Mutations in a minibinder against a Vibrio DsbA-family protein

A histidine followed by a run of hydrophobic strand residues marks the binding site on the target, a predicted DsbA-family dithiol-disulfide isomerase from Vibrio. All structures and outcomes described here are computed predictions, untested by experiment.

Target sequence: MKKLRIDILSDLVCPWCFIGYTRLEKVLAQLRIDKHLQPEIHWHPFELNPTLPAGGEILNQHLQTKYQMTAQQRQLSQQKITKLGNELGIHFQFTADMRIYNTRKAHQLMMWAARSQQQTPFQKALFLAYFQEGQIMDDTDTLLDIAVAQGLDRRDCRRVLTDPGWSSAVVQTEKQWLEAGIQAVPAMIIEQHILLNGAQPITELHDTLDGLIDTLPSLH

Starting binder sequence: IRLTLMLNGKVVPLEWELDTKDPNAKESLERQYKRNKKIAKEKKADKETVETAKYVYKALLLIAKKYQ

In silico complex, binder last:
Amino acid sequence: MKKLRIDILSDLVCPWCFIGYTRLEKVLAQLRIDKHLQPEIHWHPFELNPTLPAGGEILNQHLQTKYQMTAQQRQLSQQKITKLGNELGIHFQFTADMRIYNTRKAHQLMMWAARSQQQTPFQKALFLAYFQEGQIMDDTDTLLDIAVAQGLDRRDCRRVLTDPGWSSAVVQTEKQWLEAGIQAVPAMIIEQHILLNGAQPITELHDTLDGLIDTLPSLH
Amino acid sequence: IRLTLMLNGKVVPLEWELDTKDPNAKESLERQYKRNKKIAKEKKADKETVETAKYVYKALLLIAKKYQ
């Protein structure tokens, strides 16, 4: 079985990152059968809102302030995202009370979990906890419970969340990706050489990966 | 479909766009490949980047053929 390497830049509070990964997951399930490939997914941090204080802020106010979105623009965007999510089995819960949180701690755990069989399941659990359950994603105990549910060790995770070195590692890694020229999420890098920006429709994503698998020497 | 190449962990200005509904997609891809080869030469891109650009072009031609 050949390994297909995919590096994903993502932030857990980005709904298009959740949509993009879920589309990729479905495409890879099909290609695993059709092409006898084993995906190897590496997750990398991107923080949409690195300066949010503890407790975050109301999402709808955040969108108005940061992006100058009118209520109508926000409603149309969230309706589109909800419709696309439902088609994928994602049940976005955009409520008036929904908050958006600082994601630094979650990224510390994700970076620490790199190359673990639990990294991708943990990322999925983080998306679900935020978008479907409205959990408090900057809360240490909330993150620990999610991590432990995925088989990560609670003591190790607590050590990571309290270590300033891991916070610095997140910042350094994000700086490197920005300096590399990747300034928006989601972003996918195929075989370390081919960048796909944004959440691609399933058909286009499938065709792109299928064609690359057939032509890249490392994959055929 | 839009692709951008990366070299040594950095984005490079070798970009591809395929519109699968364009009846002239093959000719568009040929123009894009010629442009990207010229840019790669001007930027003194290494052998791996030039080879990757060739394989991306071939992949996009296969995709375009599927929609003819």

The binder's first strand pairs with the target strand at that histidine, His193, and at Leu195. Its second helix lies across the target's Ile194 and along the target helix carrying Asp207 and Thr215.

1. M6E gives a much poorer predicted binder than the starting design. In the binder's first strand, Met6 rests against the target's Ile182, Ile189, His193 and Leu195. With glutamate, the complex cannot be modelled reliably, probably because burying a charge in this largely hydrophobic patch is costly. Met6 stays.

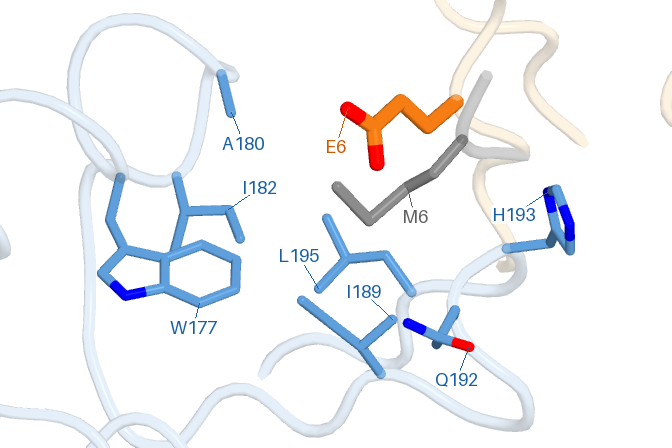
M6E near target Ile182, Ile189, His193 and Leu195, with the old side chain gray, the new one orange and target residues blue. Only one of the repeated predictions is pictured each time, with dashes for its possible hydrogen bonds; the description keeps to bonds found in a majority of the models.

2. With Y57F, predicted binding is stronger. Neither ring makes a lasting target contact from this position in the binder's second helix. Elsewhere, binder Ile1 gains contacts with target Leu196, Gln200 and Thr208, while the helix gives up some with His193, Ile194 and Thr215. Removing the hydroxyl may act through the binder's own packing. This variant becomes the current lead.

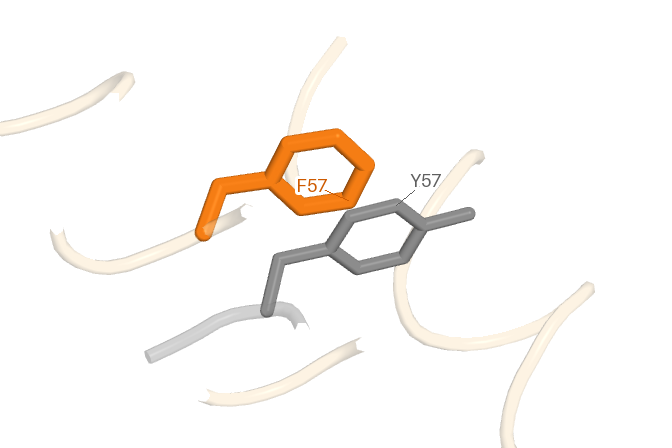
Y57F, with no target residue near enough to be drawn.

3. M6L weakens predicted binding relative to the current lead. Leucine keeps the backbone pairing with target His193 and still touches Ile189, but no longer reaches Ile182 or Leu195. Hydrophobicity alone seems insufficient, as the shorter, branched side chain covers less of the patch than flexible methionine. The mutation is dropped.

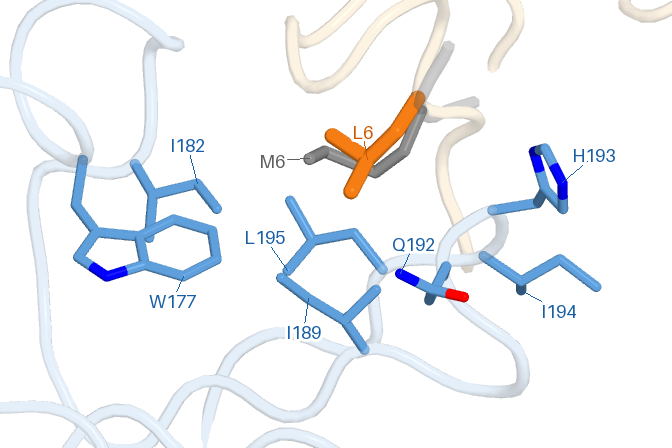
M6L among target Ile182, Ile189, His193 and Leu195.

4. The T4F variant is a poorer predicted binder and is not kept. Both residues at this binder strand position lie against target Leu195 and share a backbone hydrogen bond with it, so the larger ring finds no new partner. Binder Ile1 loses its recent contacts while the second helix regains others. Losing threonine's strand-favoring branched shape may matter, but the contacts give no clear cause.

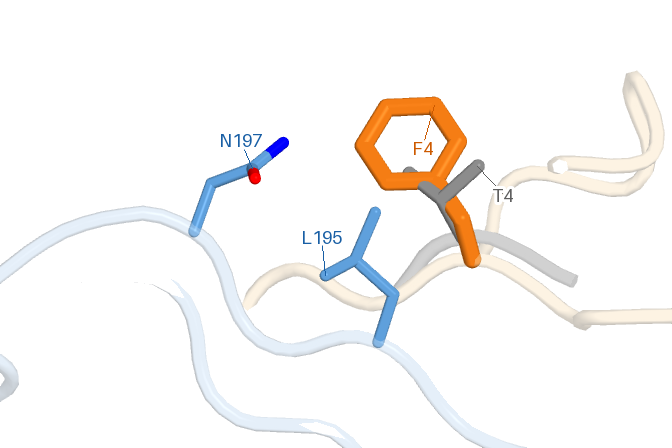
T4F beside target Leu195 and Asn197.

5. Predicted binding is much weaker with M6Q. The binder's backbone still hydrogen-bonds to target His193, but the packing against Ile182, Ile189, His193 and Leu195 disappears. Glutamine is about as long as methionine, which suggests that the patch needs nonpolar character as well as reach. The current lead is unchanged.

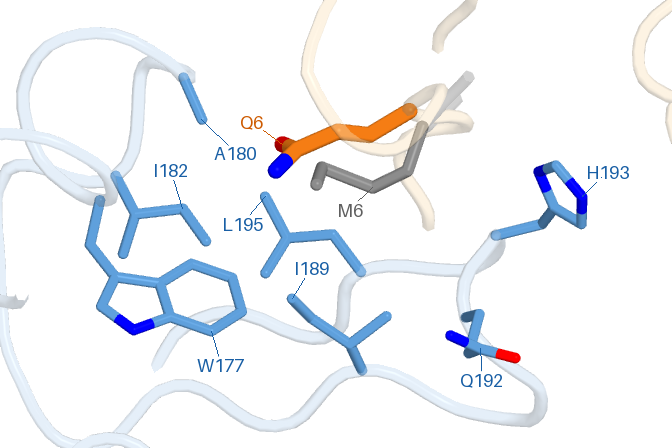
M6Q with target Ile182, Ile189, His193 and Leu195.

6. L3E makes a far poorer predicted binder. Leu3, on the binder's first strand, normally sits against the target's Ile194 and Leu196, and the glutamate variant has no dependable modelled placement. A carboxylate would probably have to shed water here without finding a compensating partner. Leu3 is retained.

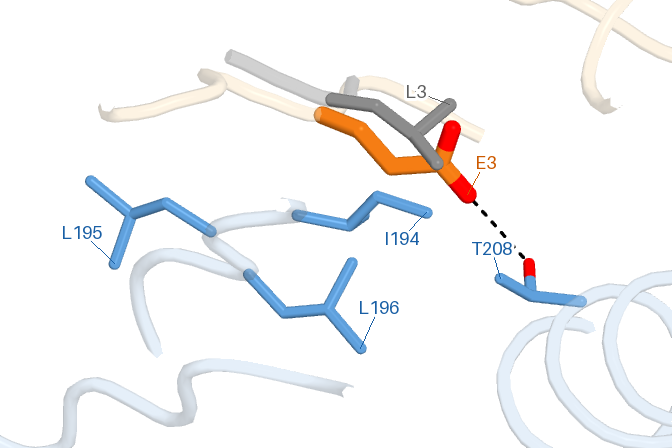
L3E near target Ile194, Leu195, Leu196 and Thr208.

7. P13G yields a better predicted binder. This binder loop position has no persistent target contact before or after. Binder Leu5 and Glu48 now touch target His193, Glu48 with a hydrogen bond, while Ile1 leaves target Leu196, Gln200 and Thr208. Replacing rigid proline with flexible glycine may let the binder settle differently. The current lead now carries P13G and Y57F.

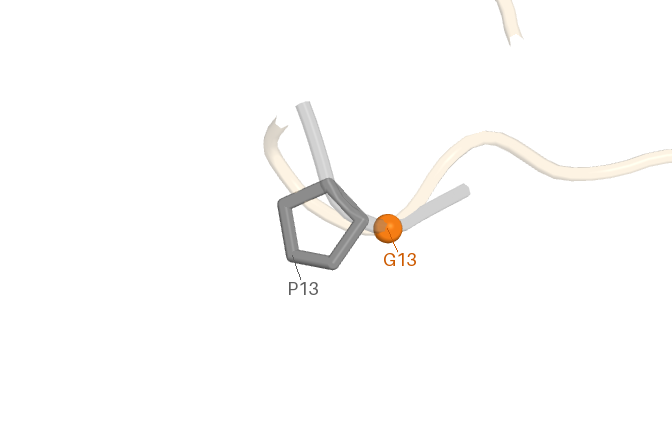
P13G, with no target residue within drawing range.

8. Y55W leaves predicted binding about the same. In the binder's second helix, Tyr55 touches target Thr215, Leu216 and Pro217. Tryptophan also reaches Glu191, Ile194 and Leu212 and forms hydrogen bonds with Leu212 and Thr215, while binder Ala59 loses touch with Thr215. The broader footprint brings no clear benefit, and the current lead stands.

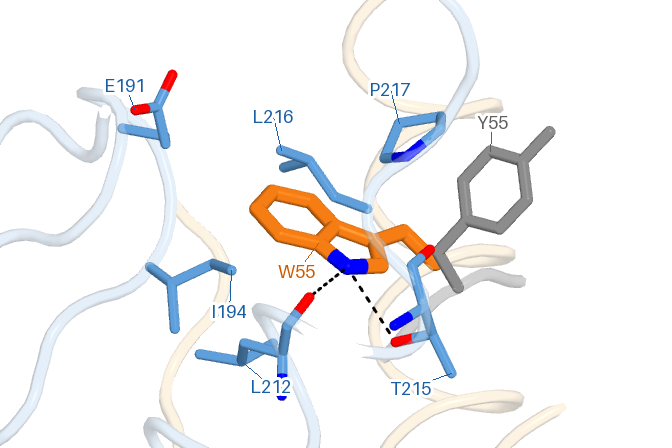
Y55W among target Glu191, Ile194, Leu212, Thr215, Leu216 and Pro217.

9. With Y55I, the design is a poorer predicted binder. Isoleucine retains tyrosine's contacts with target Thr215, Leu216 and Pro217, so lost partners do not explain the result. Since tryptophan is tolerated, a broad aromatic face may cover this end of the target helix better than a small branched group. The mutation is discarded.

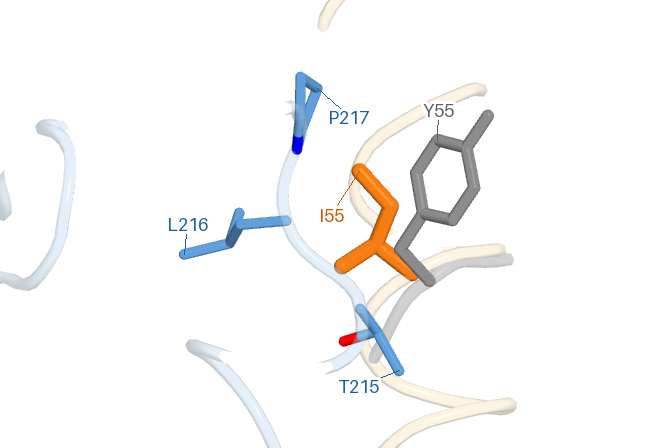
Y55I beside target Thr215, Leu216 and Pro217.

10. Y67Q makes predicted binding much weaker. Near the end of the binder's second helix, Tyr67 both leans on and hydrogen-bonds to target Asp207, whereas glutamine only grazes it. Binder Leu5 and Glu48 also lose their hold on target His193, although Ile1 and Met6 gain contacts. The ring probably supplies reach and surface that the amide lacks, and Tyr67 stays.

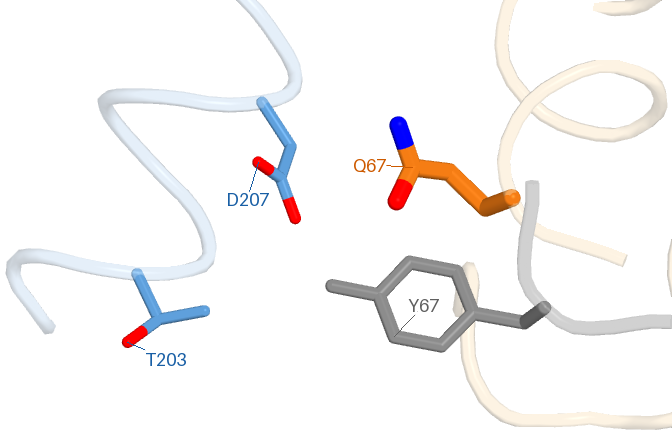
Y67Q near target Thr203 and Asp207.

11. For V11L, predicted binding is weaker. The binder loop keeps its backbone hydrogen bond to target Ala180 and its contact with Gly181, and leucine additionally touches Leu195. These contacts do not account for the decline, though compact valine may better suit the local backbone. The variant is set aside.

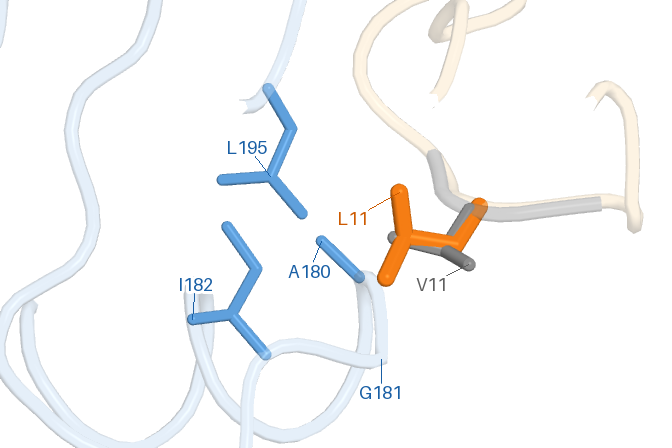
V11L with target Ala180, Gly181, Ile182 and Leu195.

12. Y55W and K58D together give a poorer predicted binder. In the binder's second helix, Lys58 lies against target Thr215, a contact that the shorter aspartate fails to maintain. Trp55 touches target Leu219 but not Leu216 or Pro217. Because Y55W alone is neutral, K58D is the likely cause, perhaps through lost packing or added negative charge near an acidic target helix. The pair is not kept.

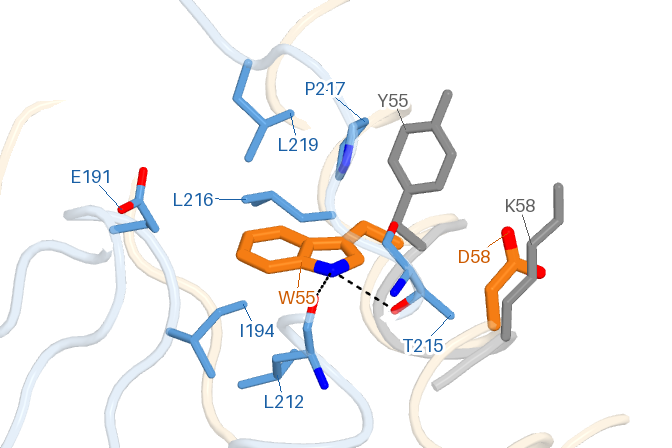
Y55W and K58D near target Ile194, Leu212, Thr215 and Leu219.

13. Combining E51K with Y55W leaves predicted binding essentially unchanged. Binder Glu51, in the second helix, has no stable target partner, and lysine only brushes target Leu219. Trp55 makes the same contacts as it does alone. Binder Lys66 moves its salt bridge from target Asp207 to Asp210, and binder Glu48 loses its hydrogen bond to His193. With no net gain, the current lead remains.

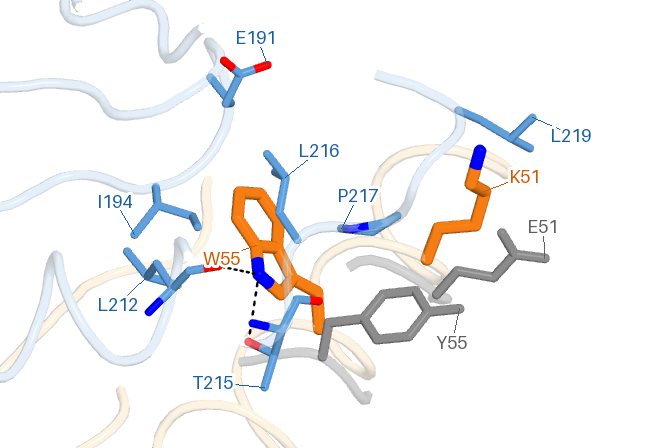
E51K and Y55W near target Glu191, Leu212, Thr215, Pro217 and Leu219.

14. L7D with Y55W produces a better predicted binder. Trp55 again spreads across target Glu191, Ile194, Leu212 and Thr215 through Pro217, and binder Leu5 shifts from target His193 to Ile194. Binder loop position 7 makes no sustained target contact with either side chain. Since Y55W alone changes little, L7D appears to make the difference, at least alongside tryptophan, possibly because aspartate suits the loop's shape. Both mutations join the current lead.

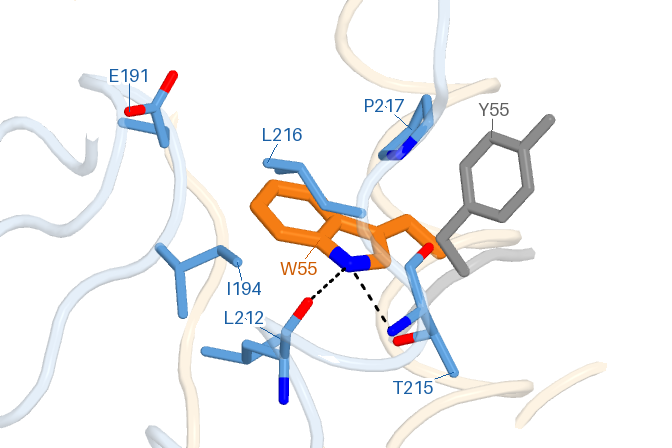
Y55W with target Glu191, Ile194, Leu212, Thr215, Leu216 and Pro217.

15. Predicted binding is about equal after E48N and L62R, both in the binder's second helix. Asn48 gives up glutamate's hydrogen bond and packing with target His193, while Arg62 keeps leucine's contact with target Thr215 but not Asp214. These contacts may be dispensable, or the mutations may offset each other. Neither is carried forward.

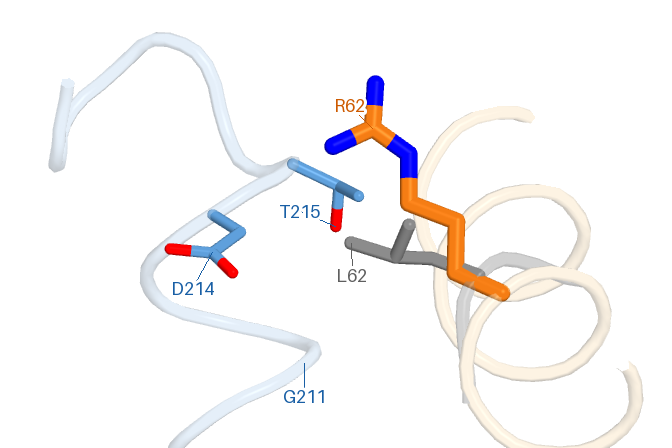
L62R beside target Gly211, Asp214 and Thr215.

The best design overall is variant 14, which carries L7D, P13G, Y55W and Y57F. It is a far better predicted binder than the starting design, and its interface is modelled with confidence.

Final binder sequence: IRLTLMDNGKVVGLEWELDTKDPNAKESLERQYKRNKKIAKEKKADKETVETAKWVFKALLLIAKKYQ

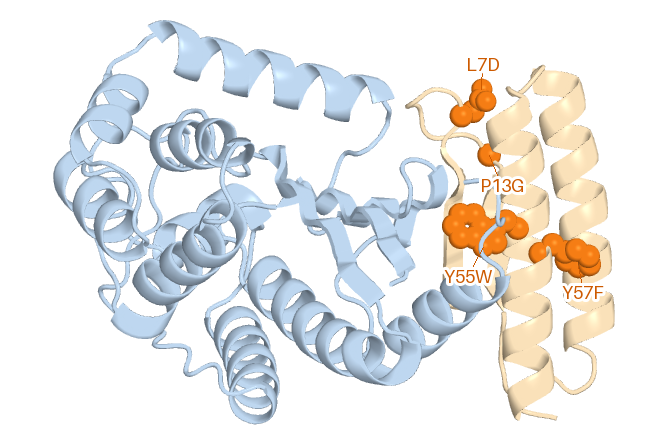
The final complex, with the target pale blue, the binder pale orange and side chains that differ from the start as orange spheres.

Against this target, the predictions favor a binder strand that pairs with target His193 and Leu195 and covers the surrounding hydrophobic residues. Binder position 6 does best with long, nonpolar methionine, and position 3 with leucine against target Ile194 and Leu196. Compact threonine and valine are preferred at binder positions 4 and 11. On the binder helix, the predictions favor an aromatic residue at 55, lysine over aspartate at 58, and tyrosine at 67 to meet target Asp207. They also favor Gly13, Phe57 and, alongside Trp55, Asp7, all binder residues without steady target contacts. They disfavor negative charge at binder positions 3 and 6, a polar or shorter side chain at 6, extra bulk at 4 and 11, and loss of the rings at 55 and 67.